# A nanobody on the helix and glycine loop of ThvES_00016890

The nanobody in this study covers a helix of the nucleoid-associated protein ThvES_00016890, from Epsilonproteobacteria, together with a neighbouring strand and glycine-rich loop. The helix offers both hydrocarbon and charged side chains, while the loop offers mostly bare backbone. All structures and outcomes here are computed predictions, and none has been tested in the laboratory.

Target sequence: MFGKLGDLDLSEFQNAFTEMQKKVKESEAEAEEKLLKAKAGGGMVEATINGKGEFVDISIDESLSDDFDSLKILLIAVVNDALKMAKEEQKKSAMNIVSNSLGGMR

Starting nanobody: QVQLQESGGGLVQAGGSLRLSCAVSGIIIPDFDPYWYRQAPGKQRELVAIITTYDNTLYADSAKGRFTISRDNTKNTVYLQMDNLKPEDTAVYYCNAGDDDGGYWGQGTQVTVSS

In silico complex, binder last:
Amino acid sequence: MFGKLGDLDLSEFQNAFTEMQKKVKESEAEAEEKLLKAKAGGGMVEATINGKGEFVDISIDESLSDDFDSLKILLIAVVNDALKMAKEEQKKSAMNIVSNSLGGMR
Amino acid sequence: QVQLQESGGGLVQAGGSLRLSCAVSGIIIPDFDPYWYRQAPGKQRELVAIITTYDNTLYADSAKGRFTISRDNTKNTVYLQMDNLKPEDTAVYYCNAGDDDGGYWGQGTQVTVSS
Repeated sequence: MFGKLGDLDLSEFQNAFTEMQKKVKESEAEAEEKLLKAKAGGGMVEATINGKGEFVDISIDESLSDDFDSLKILLIAVVNDALKMAKEEQKKSAMNIVSNSLGGMR
Repeated sequence: QVQLQESGGGLVQAGGSLRLSCAVSGIIIPDFDPYWYRQAPGKQRELVAIITTYDNTLYADSAKGRFTISRDNTKNTVYLQMDNLKPEDTAVYYCNAGDDDGGYWGQGTQVTVSS
């Protein structure tokens, strides 16, 4: 085992690093396609965010059209939850890449 | 079956405090986004406070700095601490718990603030 580490070629290390960078870029592209939905007020406001943290839709129940105070509260609620959802998804994806890389070295 | 029961209302003098409780049965609190609203006679209902699935707390402008929503998942209960109460806070207070597609409603608890 010790001698095998001493036999590692520098270009084999560079190739493995390049392949890991490619896997990271592919994971980021897949995150953009993943959709996450947050709801507040029993679904009166819903927000859809992708795994990169970009909002793609907000749905507002028509009953809020003349209740700006409730609308403001519910919008902030779904935005904050959606951002947390996207952040947790990005964290989960990063942990999977690290875990798979470590398992591959073993 | 989901059931909600509000309690803790009553008569209090202006400047006083009350703590409302909402006991939830039939579901576990982390699986819903509870909120409090209130309705005074002759007025539209008003959303007062919400605590989201991710523990974000938000308040109506009329409640900011005076009201605090919280939950205790071990007791499956949602609370609304109301401090520095004003006569304008007089209303029936309702707890609601929504999951993905709907809410469950309590019967309400009366809060009366005298000057």

Residues are numbered sequentially along each chain, without an antibody numbering scheme. At the start, the binder's framework Leu47 and CDR2 Leu58 lie against the helix around target Ile73. Further along, CDR2 meets target Asp81, Lys84 and Met85, while CDR1 rests on target Ala40 and Gly41. Mutations always refer to the binder, and each variant is compared with its parent, the best design up to that point.

## CDR2 on the charged stretch of the helix

Asn56Thr, in CDR2, ranks about the same as the parent and is not kept. Asparagine hydrogen-bonds to target Asp81 and Lys84, whereas the shorter threonine holds only Asp81. Binder Ile50 gains packing against target Ile73 and Leu74, and binder Thr52 loses it against Ala77, so the changes may offset one another.

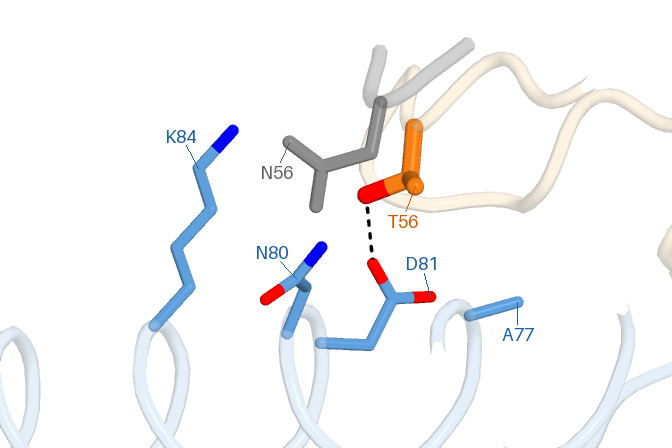
Asn56Thr near Asp81 and Lys84, with the old side chain in gray, the new one in orange and target residues in blue. Throughout, dashed lines are the polar contacts of just the one model drawn; only those that persist from model to model count as bonds in the text.

Tyr35Ser + Thr52Lys + Tyr54Gln ranks far worse. In the parent, Tyr35 of CDR1 lies on target Gly41, Thr52 touches Ala77 and hydrogen-bonds to Asp81, and Tyr54 spreads over Asp81, Lys84 and Met85. The variant cannot be placed reliably. Losing both rings plausibly removes much contact surface, though no single mutation can be blamed.

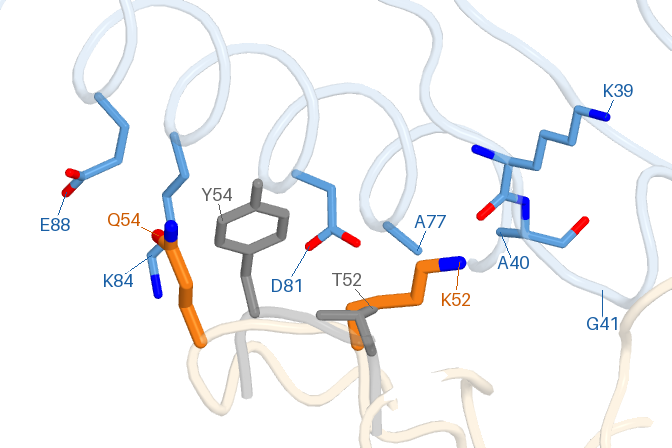
Thr52Lys and Tyr54Gln laid onto the parent's pose, near target Ala77, Asp81 and Lys84.

Asp33Leu + Thr52Asp + Thr53Arg is much less likely to bind, by the model, and its position on the target is uncertain. Leucine cannot repeat the hydrogen bond from Asp33 of CDR1 to the backbone of target Gly41. Aspartate at 52 would face the like charge of target Asp81, and the bulky arginine replaces a threonine that only grazes that residue.

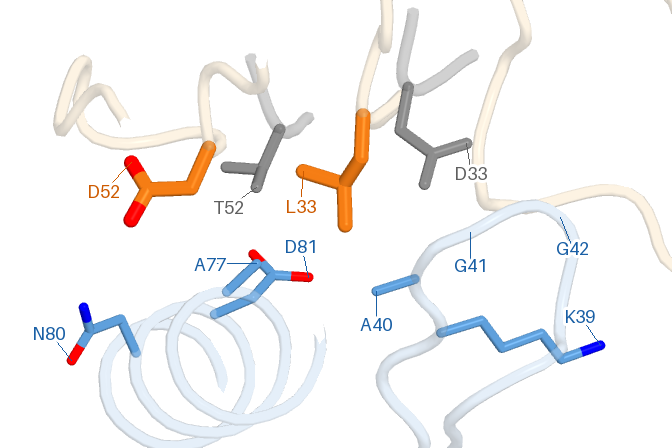
Asp33Leu and Thr52Asp, with target Ala40, Gly41 and Asp81.

## CDR3 and the margins of the site

Gly102Gln leaves the ranking essentially unchanged and is set aside. Neither residue makes lasting contact with the target, which probably explains why this CDR3 position tolerates a larger side chain.

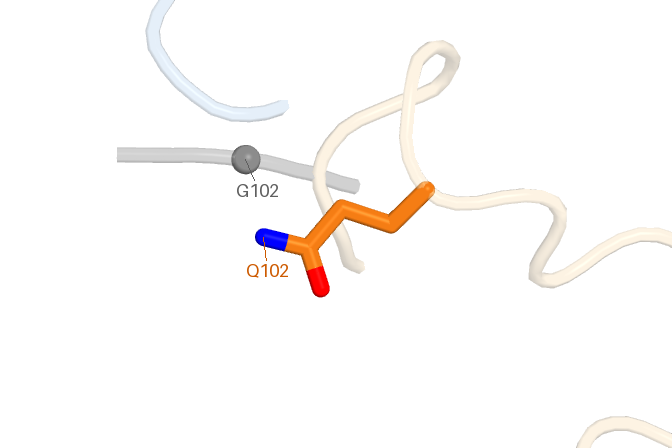
Gly102Gln, with the parent laid onto the new pose and no target residue close enough to draw.

With Tyr54Asn + Asn56Ser + Asp100Thr, the design ranks far worse and has no dependable pose. Asp100 in CDR3 only brushes target Lys39, so the CDR2 mutations are the likelier cause. A small amide replaces the ring that covers target Met85, and serine has less reach toward Asp81 and Lys84.

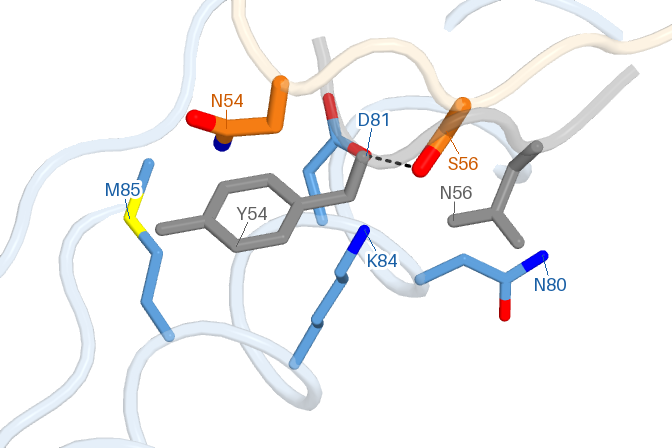
Tyr54Asn and Asn56Ser beside target Asp81, Lys84 and Met85.

## Between the loop and the helix

Ile50Asp + Gly98Ser ranks far below the parent, with no clear placement. Ile50 of CDR2 sits in light contact with target Ala40, Gly41, Ile73 and Leu74, and Gly98 of CDR3 skims Gly42. A carboxylate in the nonpolar surroundings of position 50 would give up water without finding a countercharge, although the serine may also contribute.

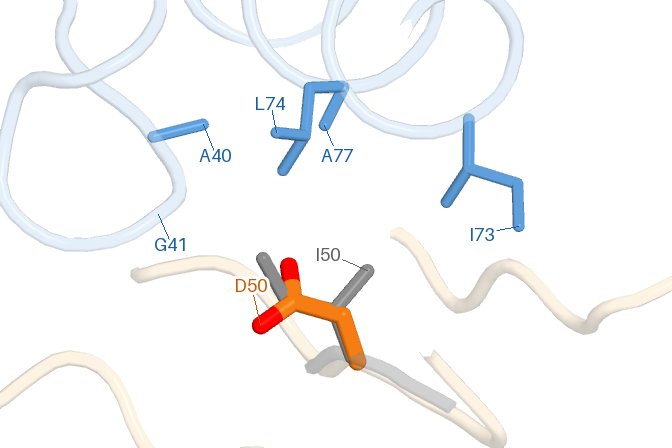
Ile50Asp laid onto the parent's pose, among target Ala40, Gly41, Ile73 and Leu74.

Ile50Arg alone makes the nanobody far less likely to bind, by the model. No trustworthy pose emerges, but here the responsible mutation is clear. A long, charged side chain presumably fits poorly between loop and helix, so even a lightly touching residue can be hard to replace.

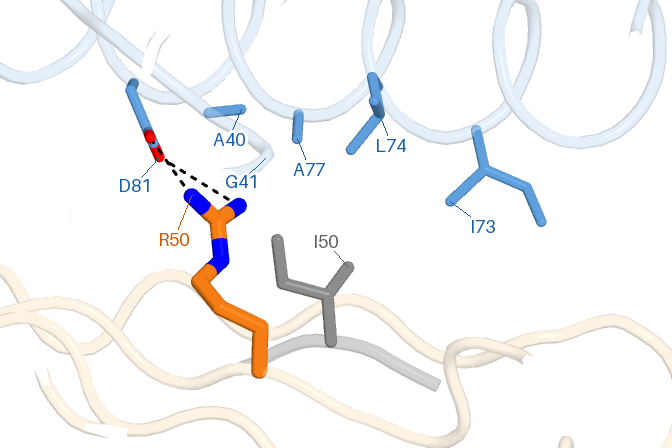
Ile50Arg, with target Gly41, Ile73, Leu74 and Asp81.

## The CDR2 tip and the residues facing the loop

Tyr54Ser + Asp100Gly + Gly102Thr ranks worse, and the model cannot settle on a pose. Of the residues replaced, only Tyr54 makes substantial contact. Serine seems too small to cover target Met85 and the hydrocarbon stem of Lys84, though the CDR3 mutations could add to the loss.

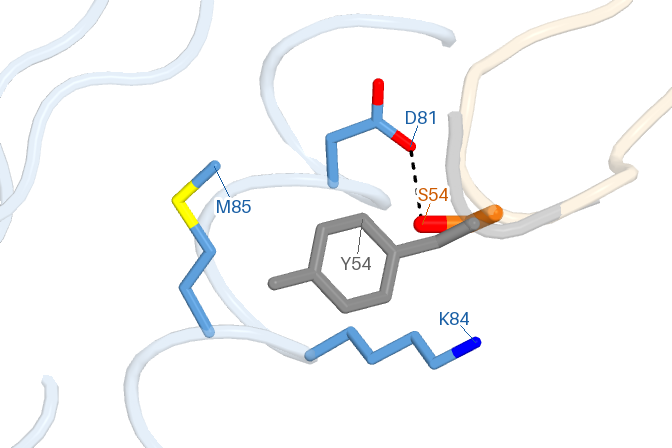
Tyr54Ser opposite target Asp81, Lys84 and Met85.

Asp33Gln + Tyr35His + Asn56Arg is less likely to bind, by the model, and its docking is unresolved. The CDR1 mutations alter both residues that rest on target Gly41. Arginine at 56 could in principle pair with target Asp81, but it would also bring positive charge close to Lys84.

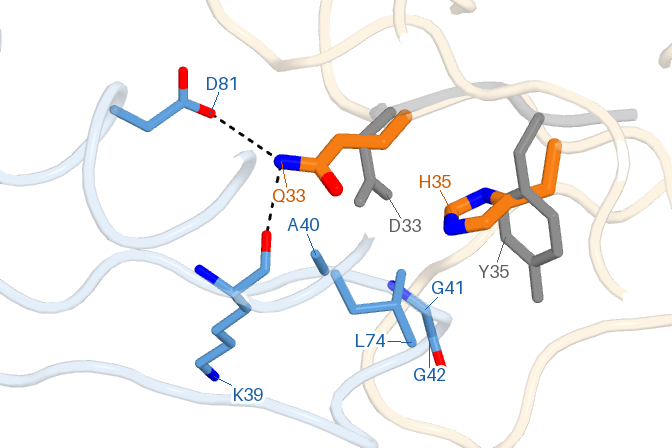
Asp33Gln and Tyr35His by target Ala40, Gly41 and Gly42.

Thr53Ser + Tyr54Val also ranks worse, without a reliable pose. Thr53 has little contact to lose, which points tentatively to position 54. Valine is hydrophobic, but it is short and branches next to the backbone, so it may not reach across target Lys84 and Met85.

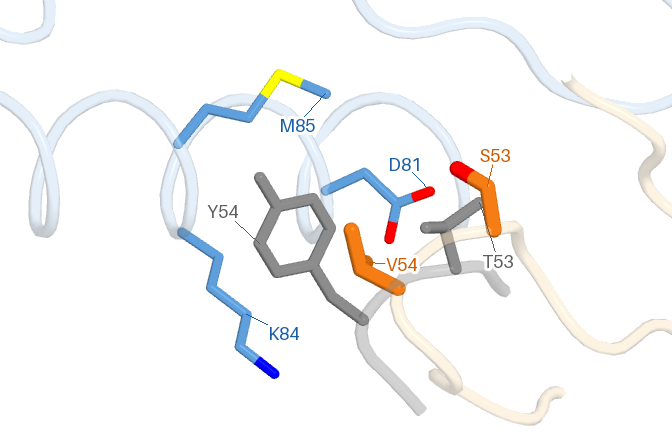
Thr53Ser and Tyr54Val, with target Asp81, Lys84 and Met85.

For Ile50Met + Thr53Gly + Asp101Glu, the ranking is far worse and the placement doubtful. Methionine keeps position 50 nonpolar but changes its shape, glycine may loosen CDR2, and Asp101 of CDR3 has no persistent target contact. The parent's contacts do not identify the cause.

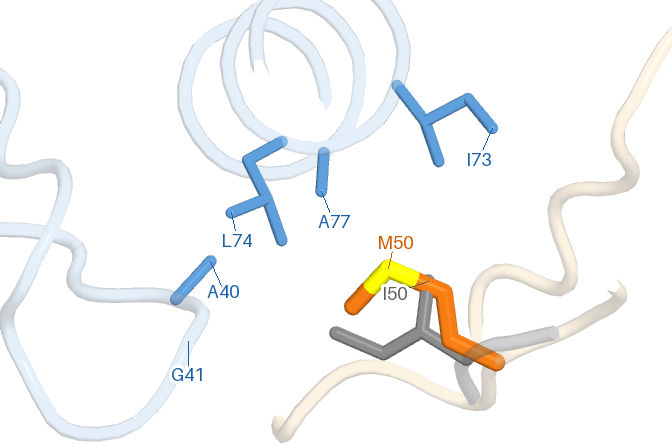
Ile50Met amid target Ala40, Gly41, Ile73 and Leu74.

Tyr54Leu + Asp99Thr ranks better and becomes the parent. Leucine preserves the packing on target Asp81, Lys84 and Met85, along with the hydrogen bond from its own backbone to Lys84, so an aromatic ring is not required. In CDR3, Thr99 just reaches target Gly42, where aspartate made no regular contact. The gain cannot be assigned to either mutation alone.

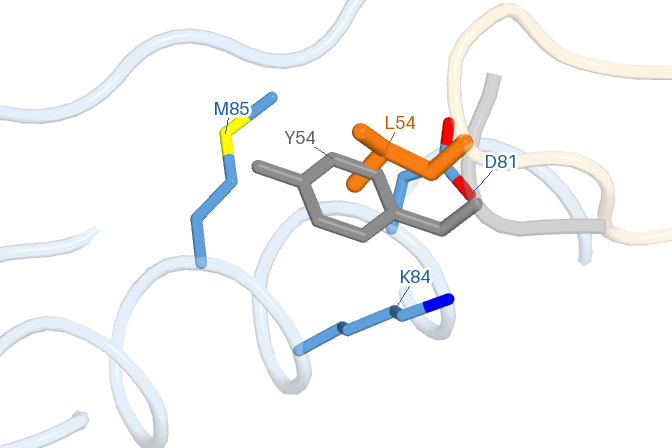
Tyr54Leu against target Asp81, Lys84 and Met85.

Asp33Gly + Tyr35Gln + Thr52Arg ranks far worse than this new parent and lacks a credible pose. It removes the hydrogen bonds from Asp33 to the backbone of target Gly41 and Gly42, as well as the ring lying on Gly41. Although arginine complements the charge of target Asp81, it may be too long for the space threonine occupies.

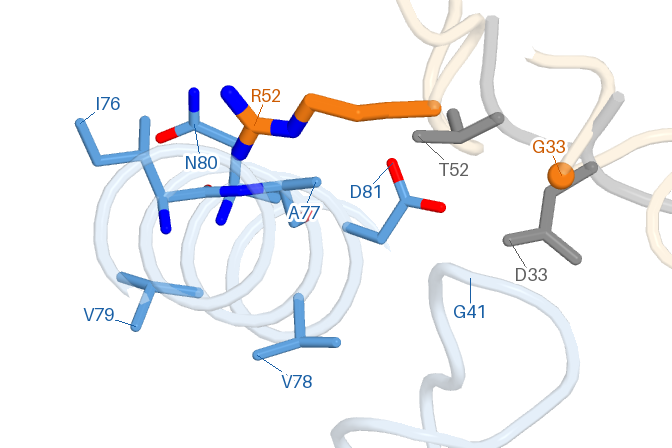
Thr52Arg and Asp33Gly laid onto the parent's pose, near target Gly41, Ala77 and Asp81.

Thr99Ser makes no appreciable difference to the ranking, so threonine stays. Serine grazes target Gly42 and Gly43, much as threonine grazes Gly42, suggesting that the methyl group contributes little.

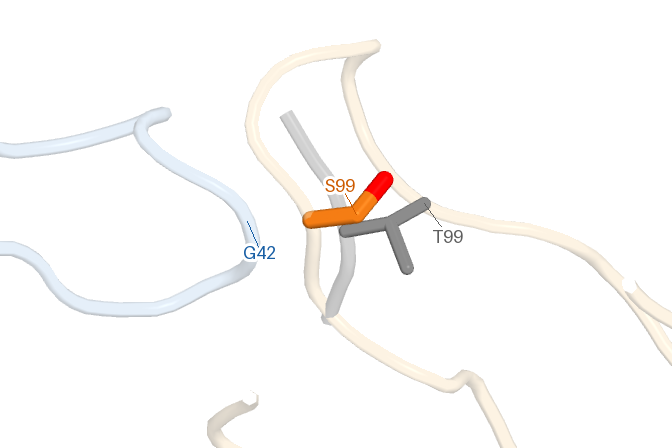
Thr99Ser next to target Gly42.

## Along the helix and across to the strand

Leu58Val is more likely to bind, by the model, and is carried forward. In the parent, leucine packs on target Ile76 and Ala77; valine keeps these and also contacts Ile73. The binder's framework Asp61 gains a salt bridge with target Lys72. The shorter side chain may let this part of the nanobody settle closer to the helix.

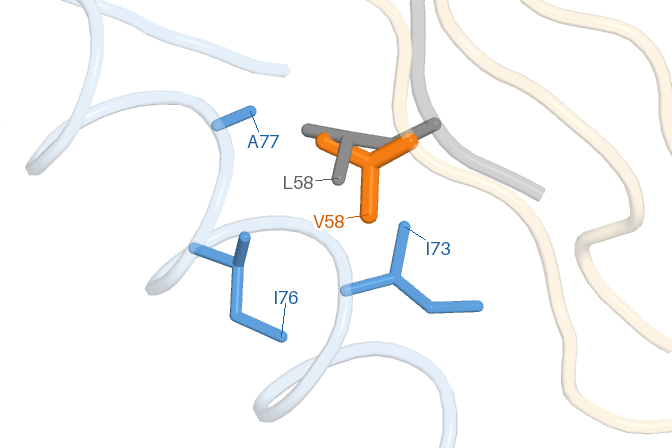
Leu58Val against target Ile73, Ile76 and Ala77.

Asp33Ser + Leu54Phe + Asn56Lys ranks worse and is dropped. Serine loses the packing on target Ala40 and the hydrogen bonds to the glycine loop. Phenylalanine covers the same residues as leucine, but the backbone hydrogen bond to target Lys84 disappears. Lysine only brushes target Asn80 and Asp81, where asparagine hydrogen-bonded to Asp81. New packing of binder Ile50 on target Ala77 apparently does not compensate.

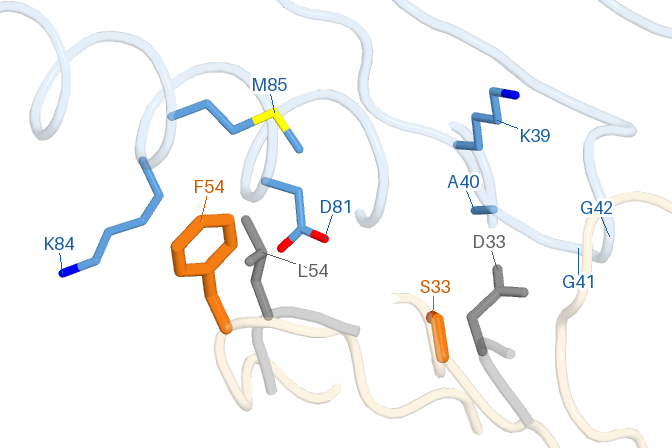
Leu54Phe and Asp33Ser, with target Ala40, Gly41, Lys84 and Met85.

Pro30Glu + Asn56Thr + Asp100Gln ranks better, and all three mutations pass into the parent. Thr56 hydrogen-bonds to target Asp81 and Lys84, while asparagine in the preceding parent holds only Asp81. Gln100 turns a glancing contact with target Gly42 into packing, though binder Thr52 loses its packing on Ala77. Position 30 in CDR1 stays clear of the target. Since Asn56Thr alone was neutral earlier, the gain may depend on the other mutations or on the altered background.

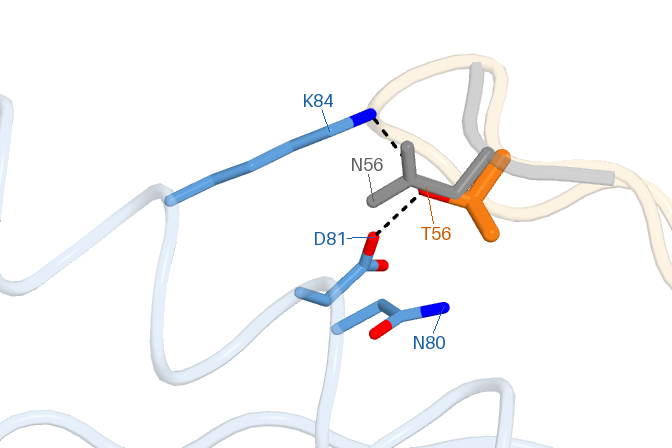
Asn56Thr beside target Asn80, Asp81 and Lys84.

Ile28Leu + Pro34Leu + Gln100Glu is more likely to bind, by the model, and is adopted. Glu100 trades packing on target Gly42 for a salt bridge with Lys39, perhaps helped by its longer reach than the original aspartate. Neither CDR1 position touches the target steadily before or after, yet contacts nearby change. Binder Asp33 lets go of target Ala40, Gly41 and Gly42, Tyr35 gains a hydrogen bond to the Gly41 backbone, and Ile50 packs on target Ala77. Replacing the proline may reshape CDR1, but the individual contributions are not separated.

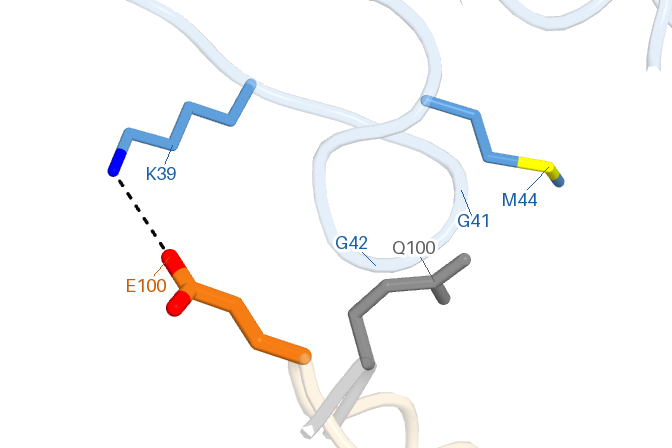
Gln100Glu near target Lys39, Gly41 and Gly42.

## The interface as a whole

This last variant is the best overall, ranking far better than the starting nanobody with a confidently predicted interface. It carries Ile28Leu + Pro30Glu + Pro34Leu + Tyr54Leu + Asn56Thr + Leu58Val + Asp99Thr + Asp100Glu.

Final sequence: QVQLQESGGGLVQAGGSLRLSCAVSGILIEDFDLYWYRQAPGKQRELVAIITTLDTTVYADSAKGRFTISRDNTKNTVYLQMDNLKPEDTAVYYCNAGTEDGGYWGQGTQVTVSS

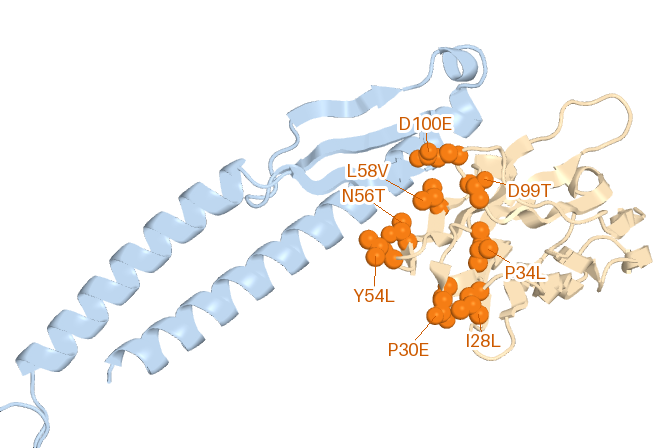
The final complex, with the target in pale blue, the binder in pale orange and side chains that differ from the start as orange spheres.

The predictions favor aliphatic side chains over the nonpolar stretch of the helix: binder Leu47 on target Ile73 and Leu74, Ile50 on Ala77, and the compact Val58 on Ile73, Ile76 and Ala77. Around target Asp81 they favor small, neutral hydrogen-bonding residues, with threonine at 52 and threonine or asparagine at 56. At 54, leucine or the original tyrosine covers target Lys84 and Met85 while keeping the backbone hydrogen bond.

On the glycine loop, the favored design uses Tyr35 for both packing and hydrogen bonding, and it does without the contacts of Asp33. Its acidic residues find partners at the edges, binder Asp61 with target Lys72 and Glu100 with Lys39.

The clearest thing to avoid is arginine at 50. With less certainty, because the mutations come in combinations, the predictions also disfavor aspartate at 50, charged side chains at 52, long basic ones at 56, short or polar replacements at 54 and the loss of tyrosine at 35.